# Side-chain preferences of a minibinder against a Pseudothermotoga peptidase MA-like protein

The target was the peptidase MA-like domain-containing protein from Pseudothermotoga.

Target sequence: MSELVKLGDVSVALLFKIEKVAEFIKVPAEFDVIIYESENLAEFHQLSNRPYHVAAVYKNGMIITQPFYILKQKGLLEEVLFHEILHSILKKNFQLPAWIEEGFILFITGADFDELRGFHRDYFLRFIRRVRYEEIPDLLDCYRIDSSMECDNGR

Starting minibinder sequence: MGRLLAFFPARDPEDLLRVVDRRLGRVVRVLGERGGELFVEQIARSPAYRRLSPEERREIAREIYRVLREVLPDEEDARALFRRVARLLR

Here is the predicted structure of the unmutated complex.
């Protein structure tokens, strides 16, 4: 076992959430992630080229985060990790349009619409308008890697 | 200096070769040589790597060096970095 991210009690609860999501969308709960916890906010900005209200980015196959102690102070650490791990699971199993991938993750993680900005807000809104909960597994199946392309294209 | 944490499913030498091939170069491009050191350290300490035979470990080490040579423009830089991590790979 590679114990490269130490989440303690949080990691146990997070793993259960991940397993539930994987079961819901009919994929293995398997992921590989590289997380670089920046030493400070200046390093985060340098590496990510993002404003400080952004907690983490996915760049070149890596998750670059603000320092964990800062994310804990903001109450964001588990949510950020959950969000980024779901990207890994989804990219492993599906070739999703960005609005479906981001919208699904924001929906399943319980994102607060009033706190969303920019393209995240647009993707979330587009997703919840067009996709009902019970339809999600079948919708994602249309984009499954190596699947036949016999899907209904009406979506 | 920050901390690099890697979580990957690896059970056999082929999985580890795949991790090296897909990940090490990207880490070096983003985080520089020090990032590469941190990532190789994560591989070397992983249970999957520790279970390998000496021959299998040499195969992983050769692939690490090959990737470093591909991603670093100067052969001397790749050799220096590899020497710094080689002890961990034994």
């Amino acid at each position: 076992m590679s114990e490269l991210v130490k989440l303690g009690d949080v990691s146990v609860a997070l793993l259960f959430k991940i397993e539930k999501v994987a079961e819901f969308i009919k994929v293995p709960a398997e992921f590989d992630v590289i997380i670089y916890e920046s030493e400070n906010l200046a390093e985060f900005h340098q590496l990510s080229n993002r404003p400080y209200h952004v907690a983490a980015v996915y760049k070149n196959g890596m998750i670059i985060t603000q320092p964990f102690y800062i994310l804990k102070q903001k109450g964001l650490l588990e949510e950020v990790l959950f969000h980024e791990i779901l990207h890994s699971i989804l990219k492993k199993n599906f070739q999703l349009p960005a609005w479906i991938e981001e919208g699904f993750i924001l929906f399943i993680t319980g994102a607060d619409f009033d706190e969303l900005r920019g393209f995240h807000r647009d993707y979330f809104l587009r997703f919840i308008r067009r996709v009902r909960y019970e339809e999600i597994p079948d919708l994602l199946d249309c984009y499954r890697i190596d699947s036949s392309m016999e899907c209904d294209n009406g979506r | 200096m920050g901390r690099l944490l890697a979580f990957f499913p690896a059970r056999d030498p082929e999985d580890l070769l795949r991790v090296v091939d897909r990940r090490l170069g990207r880490v070096v491009r983003v985080l520089g040589e020090r990032g590469g050191e941190l990532f190789v350290e994560q591989i070397a300490r992983s249970p999957a790597y520790r279970r390998l035979s000496p021959e299998e470990r040499r195969e992983i080490a050769r692939e690490i060096y090959r990737v470093l040579r591909e991603v670093l423009p100067d052969e001397e830089d790749a050799r220096a970095l590899f020497r710094r991590v080689a002890r961990l790979l034994r």

Every structure described here, and every gain or loss in binding, was estimated by computation rather than measured.

## The binder's N-terminus

Design 1 made the binder changes Gly2Ala + Arg3Pro. The backbone of Gly2 had hydrogen-bonded to target Tyr36, while Arg3 had held target Glu37 through a backbone hydrogen bond and a salt bridge. Predicted binding was far weaker than for the starting design, which remained the running best. The variant could not be placed reliably on the target. Proline lacks both an amide hydrogen and arginine's charge, so it may have disrupted the pairing with target Glu37, although the alanine could also have contributed.

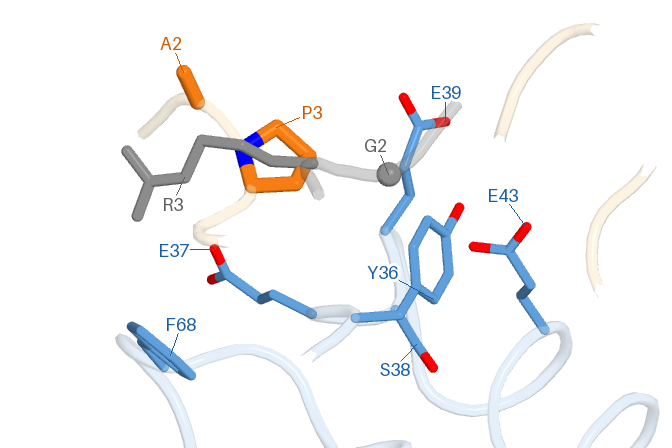
Gly2Ala + Arg3Pro near target Tyr36, Glu37 and Glu39, with old side chains in gray, new ones in orange and target residues in blue. Each close-up shows one of several predicted models, with close polar atoms joined by dashes; a bond that most other predictions lack is treated as absent in the text.

Design 2, Gly2Tyr + Phe39Tyr, replaced the same glycine along with a phenylalanine in the binder's second helix that had rested against target Ile34. Predicted affinity decreased sharply, and neither change was kept. Again, no dependable binding arrangement emerged. Position 2 may have needed glycine's small size or backbone freedom, but the added hydroxyl at position 39 was not tested separately.

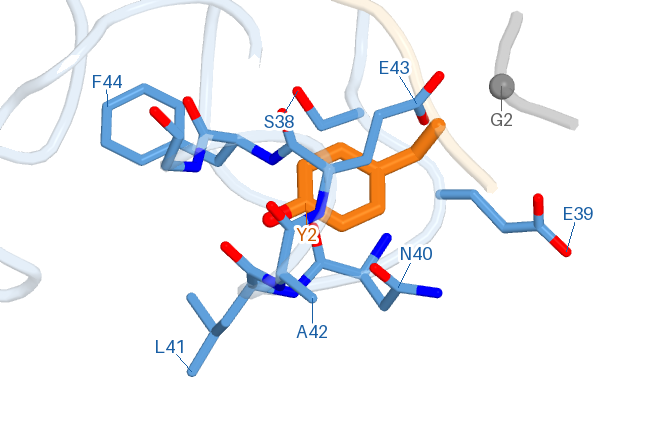
Gly2Tyr, with the variant superimposed on the earlier design's pose, near target Ser38, Glu39 and Glu43.

## The binder's strand and neighbouring helices

In design 3, Ala6Gln + Gln42Asn altered positions that had made little contact: Ala6, on the binder's strand, had only grazed target Val33 and Ile34, and Gln42, in the second helix, had no consistent partner. Predicted binding was stronger, and this design became the running best. Gln6 packed against target Ile34 and Asn42 brushed target Leu7, while binder Phe39 lost its packing on target Ile34 and binder Arg23 its hydrogen bond to the backbone of target Asp32. The longer side chain at position 6 plausibly covered hydrophobic surface beyond alanine's reach.

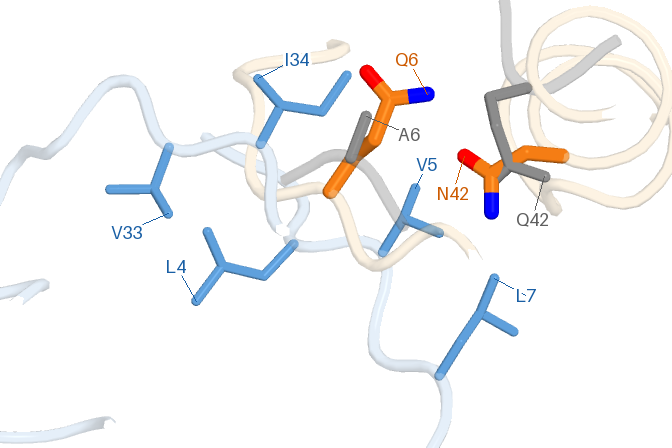
Ala6Gln + Gln42Asn beside target Leu7, Val33 and Ile34.

Design 4 introduced Leu5Ile + Arg23Asn. Leu5 had paired with the backbone of target Ile35 and packed against target Leu7, Val10 and Ile35. Arg23, in the first helix, had formed a salt bridge with target Asp32 and lain against target Ile34. Predicted affinity increased, so both changes were carried forward. Ile5 kept the backbone pairing but now met target Gly8 and Phe68, and Asn23 exchanged the salt bridge for a hydrogen bond while retaining its packing. Binder Arg11 also gained a salt bridge to target Glu30. Beta-branched residues such as isoleucine favor extended backbones, so a steadier strand may have been part of the benefit.

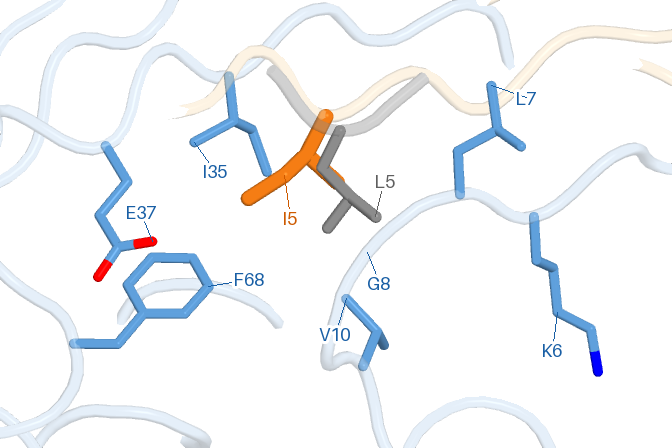
Leu5Ile among target Gly8, Val10, Ile35 and Phe68.

Ala10Ile + Phe39His followed in design 5. Ala10, in the loop after the strand, had made a backbone hydrogen bond with target Glu3, and Phe39 was again touching target Ile34 in the running best. The pair gave weaker predicted binding and was dropped. Both new residues made only marginal contact with those partners, and binder Asn23 lost its hydrogen bond to target Asp32. Isoleucine's bulk may have displaced the loop, while the more polar histidine probably suited the hydrophobic surface less well.

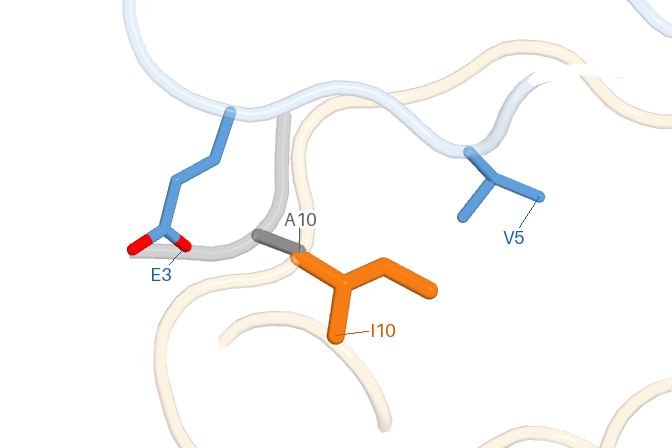
Ala10Ile next to target Glu3 and Val5.

Design 6 carried Phe7Ile + Pro9Arg, both on the strand. Phe7 had packed against target Lys6, Val10 and Phe31 while pairing with the backbone of target Val33, and Pro9 had touched target Asp32. An increase in predicted affinity made this the running best. Ile7 preserved the pairing and reached target Leu15, while Arg9 lay against target Leu4 and hydrogen-bonded to the backbone of target Ala29. Binder Ile5 and Phe8 gained packing on target Ile35 and Leu7, respectively, although Gln6 lost its contact with target Ile34. Adding a beta-branched residue and removing a proline may together have let the strand settle more closely.

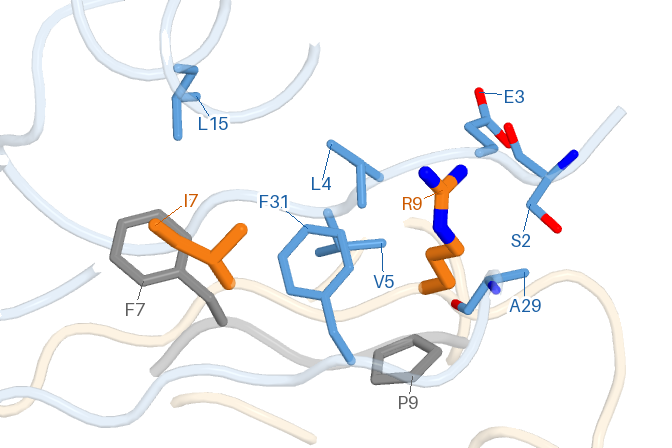
Phe7Ile + Pro9Arg with target Leu4, Leu15, Ala29 and Phe31.

Design 7, Arg9Asn + Ser46Lys, replaced that arginine and a loop serine that had sat against target Leu7. Predicted binding was weaker, leaving design 6 in place. Asn9 touched target Glu30 and hydrogen-bonded to the backbone of target Phe31, whereas Lys46 contacted target Glu3 instead of Leu7. Binder Gln6 lost its backbone bond with target Leu7, and Ile5 lost some packing. These losses may have outweighed the new bonds, though either change could have caused them.

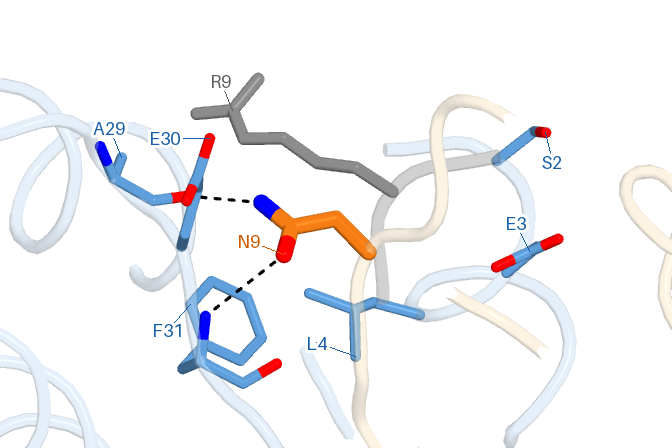
Arg9Asn near target Leu4, Ala29, Glu30 and Phe31.

Design 8 combined Leu4Gln + Ile5Leu. Leu4 had covered target Ile34 and Tyr36, and Ile5 had packed against target Gly8, Ile35 and Phe68. A large decrease in predicted affinity ruled the pair out. Gln4 only skimmed the target, whereas Leu5 retained isoleucine's contacts and added target Leu7. Placing a polar amide on a hydrophobic patch was the more visible problem, but losing beta-branching at position 5 may also have mattered.

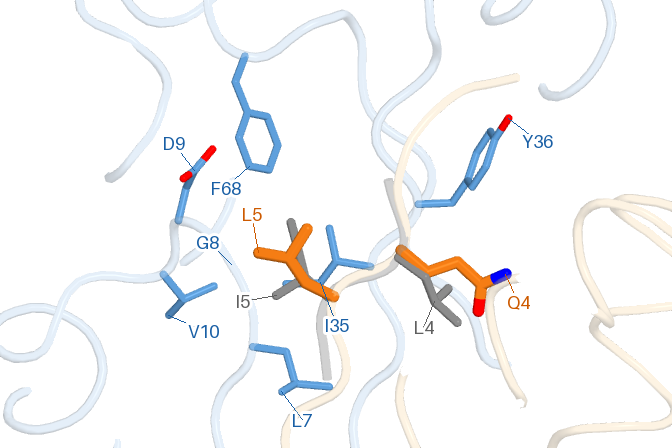
Leu4Gln + Ile5Leu alongside target Leu7, Ile35, Tyr36 and Phe68.

## The strand's ends and hydrophobic contacts

Design 9 made Gly2Ile + Arg9Tyr, at positions that had hydrogen-bonded to target Tyr36 and Ala29, respectively. Predicted binding was much weaker, and the changes were discarded. Tyr9 kept arginine's contacts and added target Ser2 and Glu30, but Ile2 made no lasting contact, and binder Ile7 no longer reached target Leu15. As in the first two designs, the loss of glycine was a plausible cause.

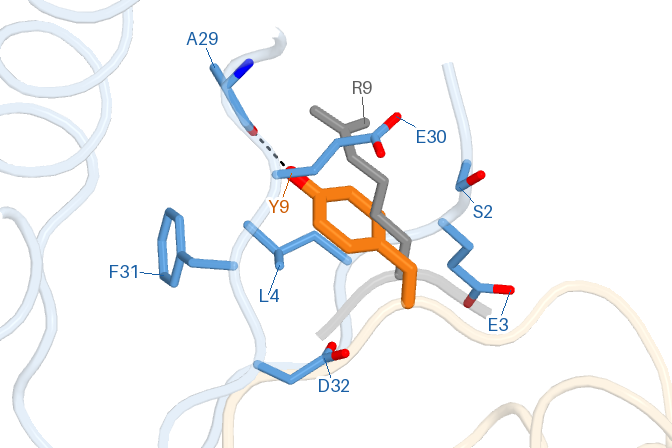
Arg9Tyr beside target Ser2, Leu4, Ala29 and Glu30.

In design 10, Leu4Phe + Val27Ile enlarged a strand residue and a first-helix residue that had both packed against target Ile34. Predicted affinity decreased greatly, so design 6 remained the running best. No trustworthy model of the complex was obtained, and crowding of that shared patch could only be suspected.

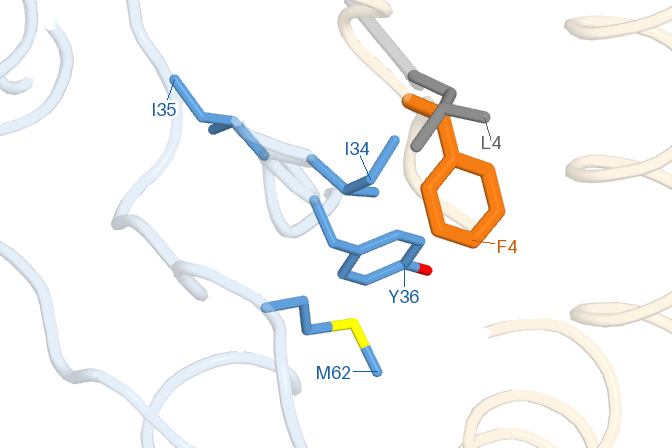
Leu4Phe near target Ile34, Tyr36 and Met62.

Design 11 paired two earlier changes, Ile5Leu + Arg9Asn. Ile5 had contacted target Gly8, Ile35 and Phe68, and Arg9 had met target Leu4 and Ala29. The combination showed far weaker predicted binding and was not retained. Leu5 kept its backbone pairing and its contact with target Phe68, but packed against target Leu7 in place of Gly8 and Ile35. Asn9 behaved as in design 7, and binder Gln6 again lost its backbone bond with target Leu7. The larger penalty than in design 7 suggested that leucine suited position 5 less well than isoleucine.

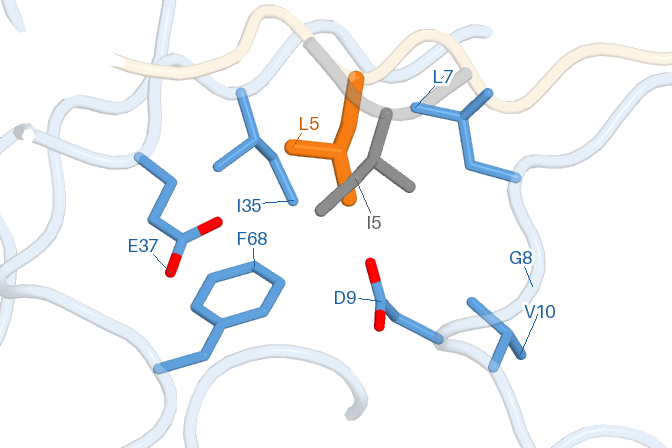
Ile5Leu among target Leu7, Gly8, Ile35 and Phe68.

## The first helix, loops and central strand

Design 12 comprised Met1Phe + Arg11Pro + Arg26Glu. Met1 had lightly touched target Tyr36 and Glu39, and Arg11 had grazed target Glu3. Arg26, in the first helix, had lain against target Asn60 and Gly61, hydrogen-bonding to the former's backbone. Predicted affinity decreased steeply, and all three changes were dropped. Phe1 gained packing on target Tyr36, but Pro11 had no stable contact, Glu26 lost the hydrogen bond, and binder Ile5 and Ile7 lost packing. A glutamate side chain cannot donate a hydrogen bond to a backbone carbonyl as arginine can, which may explain part of the result.

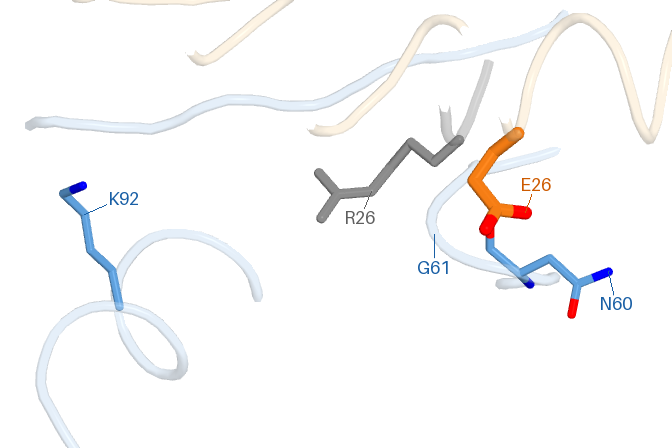
Arg26Glu with target Asn60, Gly61 and Lys92.

Design 13 brought together Ile5Leu + Gln6Gly + Arg22Glu. Ile5 had packed as before, Gln6 had paired with the backbone of target Leu7, and Arg22 had formed salt bridges from the first helix to target Glu30 and Asp32. Predicted binding was much weaker than for design 6, which was kept. Leu5 shifted as in design 11, Gly6 lost the pairing, and binder Phe8 lost its backbone bond with target Val5. Glu22 sat close to the likewise negative target Asp32. A more flexible strand and charge repulsion were both likely contributors.

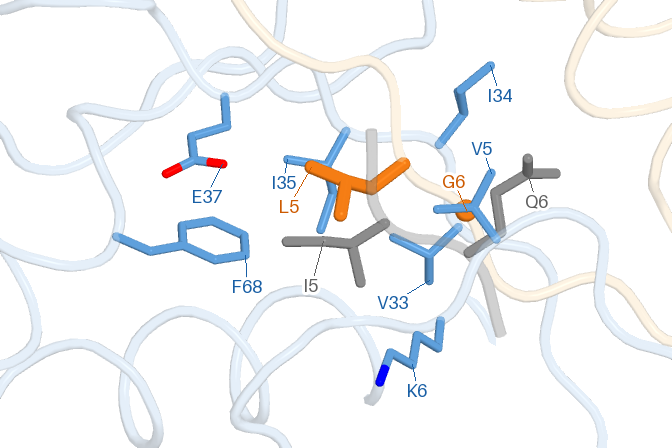
Ile5Leu + Gln6Gly near target Val5, Val33, Ile34 and Ile35.

Design 14, Gly2Val + Ser46Leu, changed the loop residues that had bonded to target Tyr36 and packed against target Leu7, respectively. It was set aside after a large decrease in predicted affinity. Val2 touched target Tyr36 without the backbone hydrogen bond, and Leu46 covered target Val5 and Leu7, while binder Phe8 and Leu31 lost contact with target Leu7 and Leu47, respectively. The added bulk appeared to displace existing interactions.

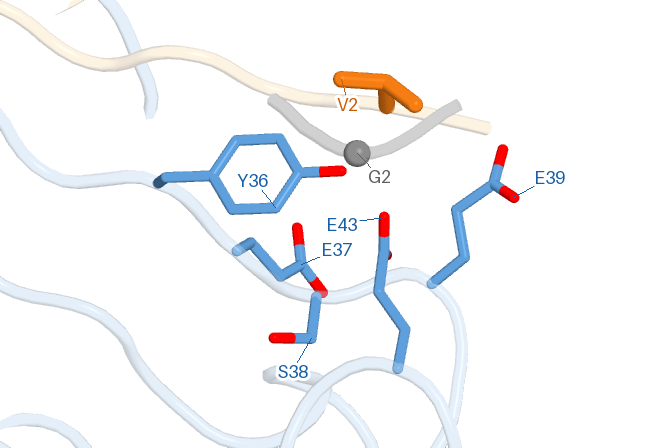
Gly2Val beside target Tyr36, Glu37 and Glu39.

Design 15 contained Arg9Asn + Val27Ala + Ala48Val. Arg9 had engaged target Leu4 and Ala29, Val27 had packed against target Ile34, and Ala48, in the third helix, had just reached target Val5. Predicted binding was stronger, and the design replaced the running best. Asn9 touched target Glu30 and hydrogen-bonded to the backbone of target Phe31, while Ala27 and Val48 made only faint contacts. Binder Arg22 gained packing on target Asp32, and Arg26 moved its hydrogen bond from target Asn60 to Gly61. The smaller alanine may have let the first helix reseat, but the contacts did not clearly explain the gain. Since Arg9Asn had twice accompanied weaker predicted binding, it could not be credited alone.

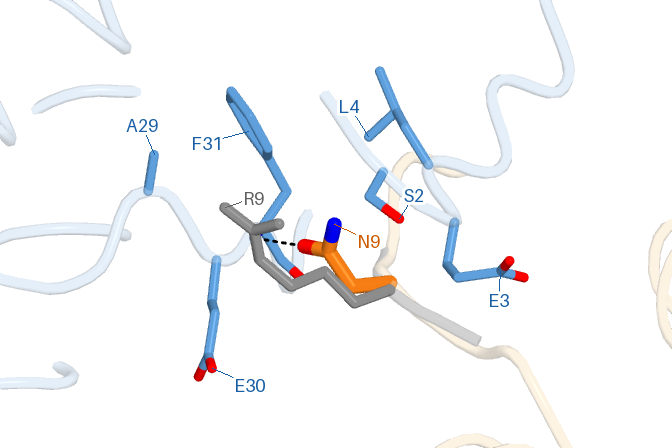
Arg9Asn shown with target Leu4, Ala29, Glu30 and Phe31.

Design 16 tested Gln6Ile + Val30Ala. Gln6 had paired with the backbone of target Leu7, and Val30, in the first helix, had rested on target Met62 and Ile64. Predicted affinity decreased sharply, and the running best was unchanged. Ile6 lost the pairing, Ala30 reached only target Met62, and binder Leu4 and Ile5 lost packing. Alanine was probably too short to span the patch, and beta-branching did not appear to help at every strand position, although the two effects were not separated.

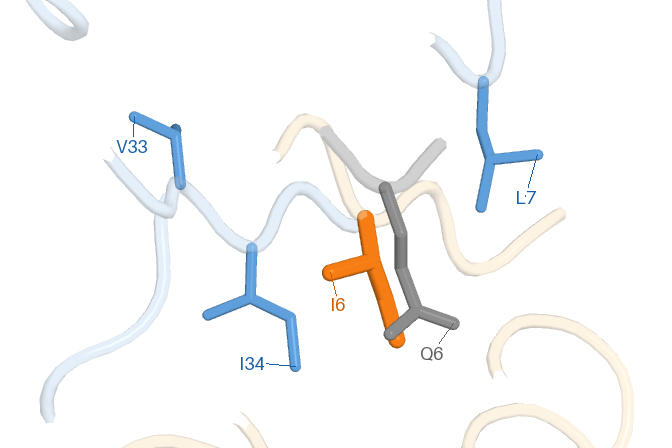
Gln6Ile next to target Leu7, Val33 and Ile34.

## The interface as a whole

Design 15 was the best overall, with far stronger predicted binding than the starting design. It carried Leu5Ile + Ala6Gln + Phe7Ile + Pro9Asn + Arg23Asn + Val27Ala + Gln42Asn + Ala48Val.

Final minibinder sequence: MGRLIQIFNARDPEDLLRVVDRNLGRAVRVLGERGGELFVENIARSPVYRRLSPEERREIAREIYRVLREVLPDEEDARALFRRVARLLR

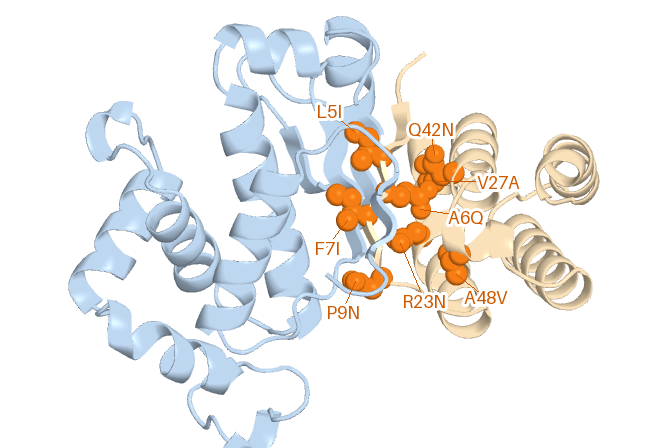
The whole final complex, with the target in pale blue, the binder in pale orange and side chains that differ from the start as orange spheres.

The predictions favored a binder strand paired with the target's backbone on both sides: binder positions 3, 5 and 7 bonded to target Glu37, Ile35 and Val33, and positions 6, 8 and 10 to target Leu7, Val5 and Glu3. The preferred binder had glycine at 2, arginine at 3, leucine at 4 against target Ile34 and Tyr36, isoleucine at 5 and 7, glutamine at 6, phenylalanine at 8 and a small alanine at 10. Position 9 accepted a hydrogen-bonding arginine or asparagine, depending on the accompanying changes.

In the binder's first helix, the predictions favored Arg22 and Asn23 facing target Asp32, Arg26 bonding to the target backbone near Gly61, and hydrophobic Val30 and Leu31 over target Met62, with alanine sufficient at 27. They argued against replacing binder Gly2, placing proline at 3 or 11, putting a polar or aromatic residue at 4, restoring leucine at 5, using glycine or isoleucine at 6, making 22 or 26 acidic, shrinking 30 or enlarging 46. Because every design combined several changes, these individual preferences remained inferences, with the most consistent support for glycine at 2 and isoleucine at 5.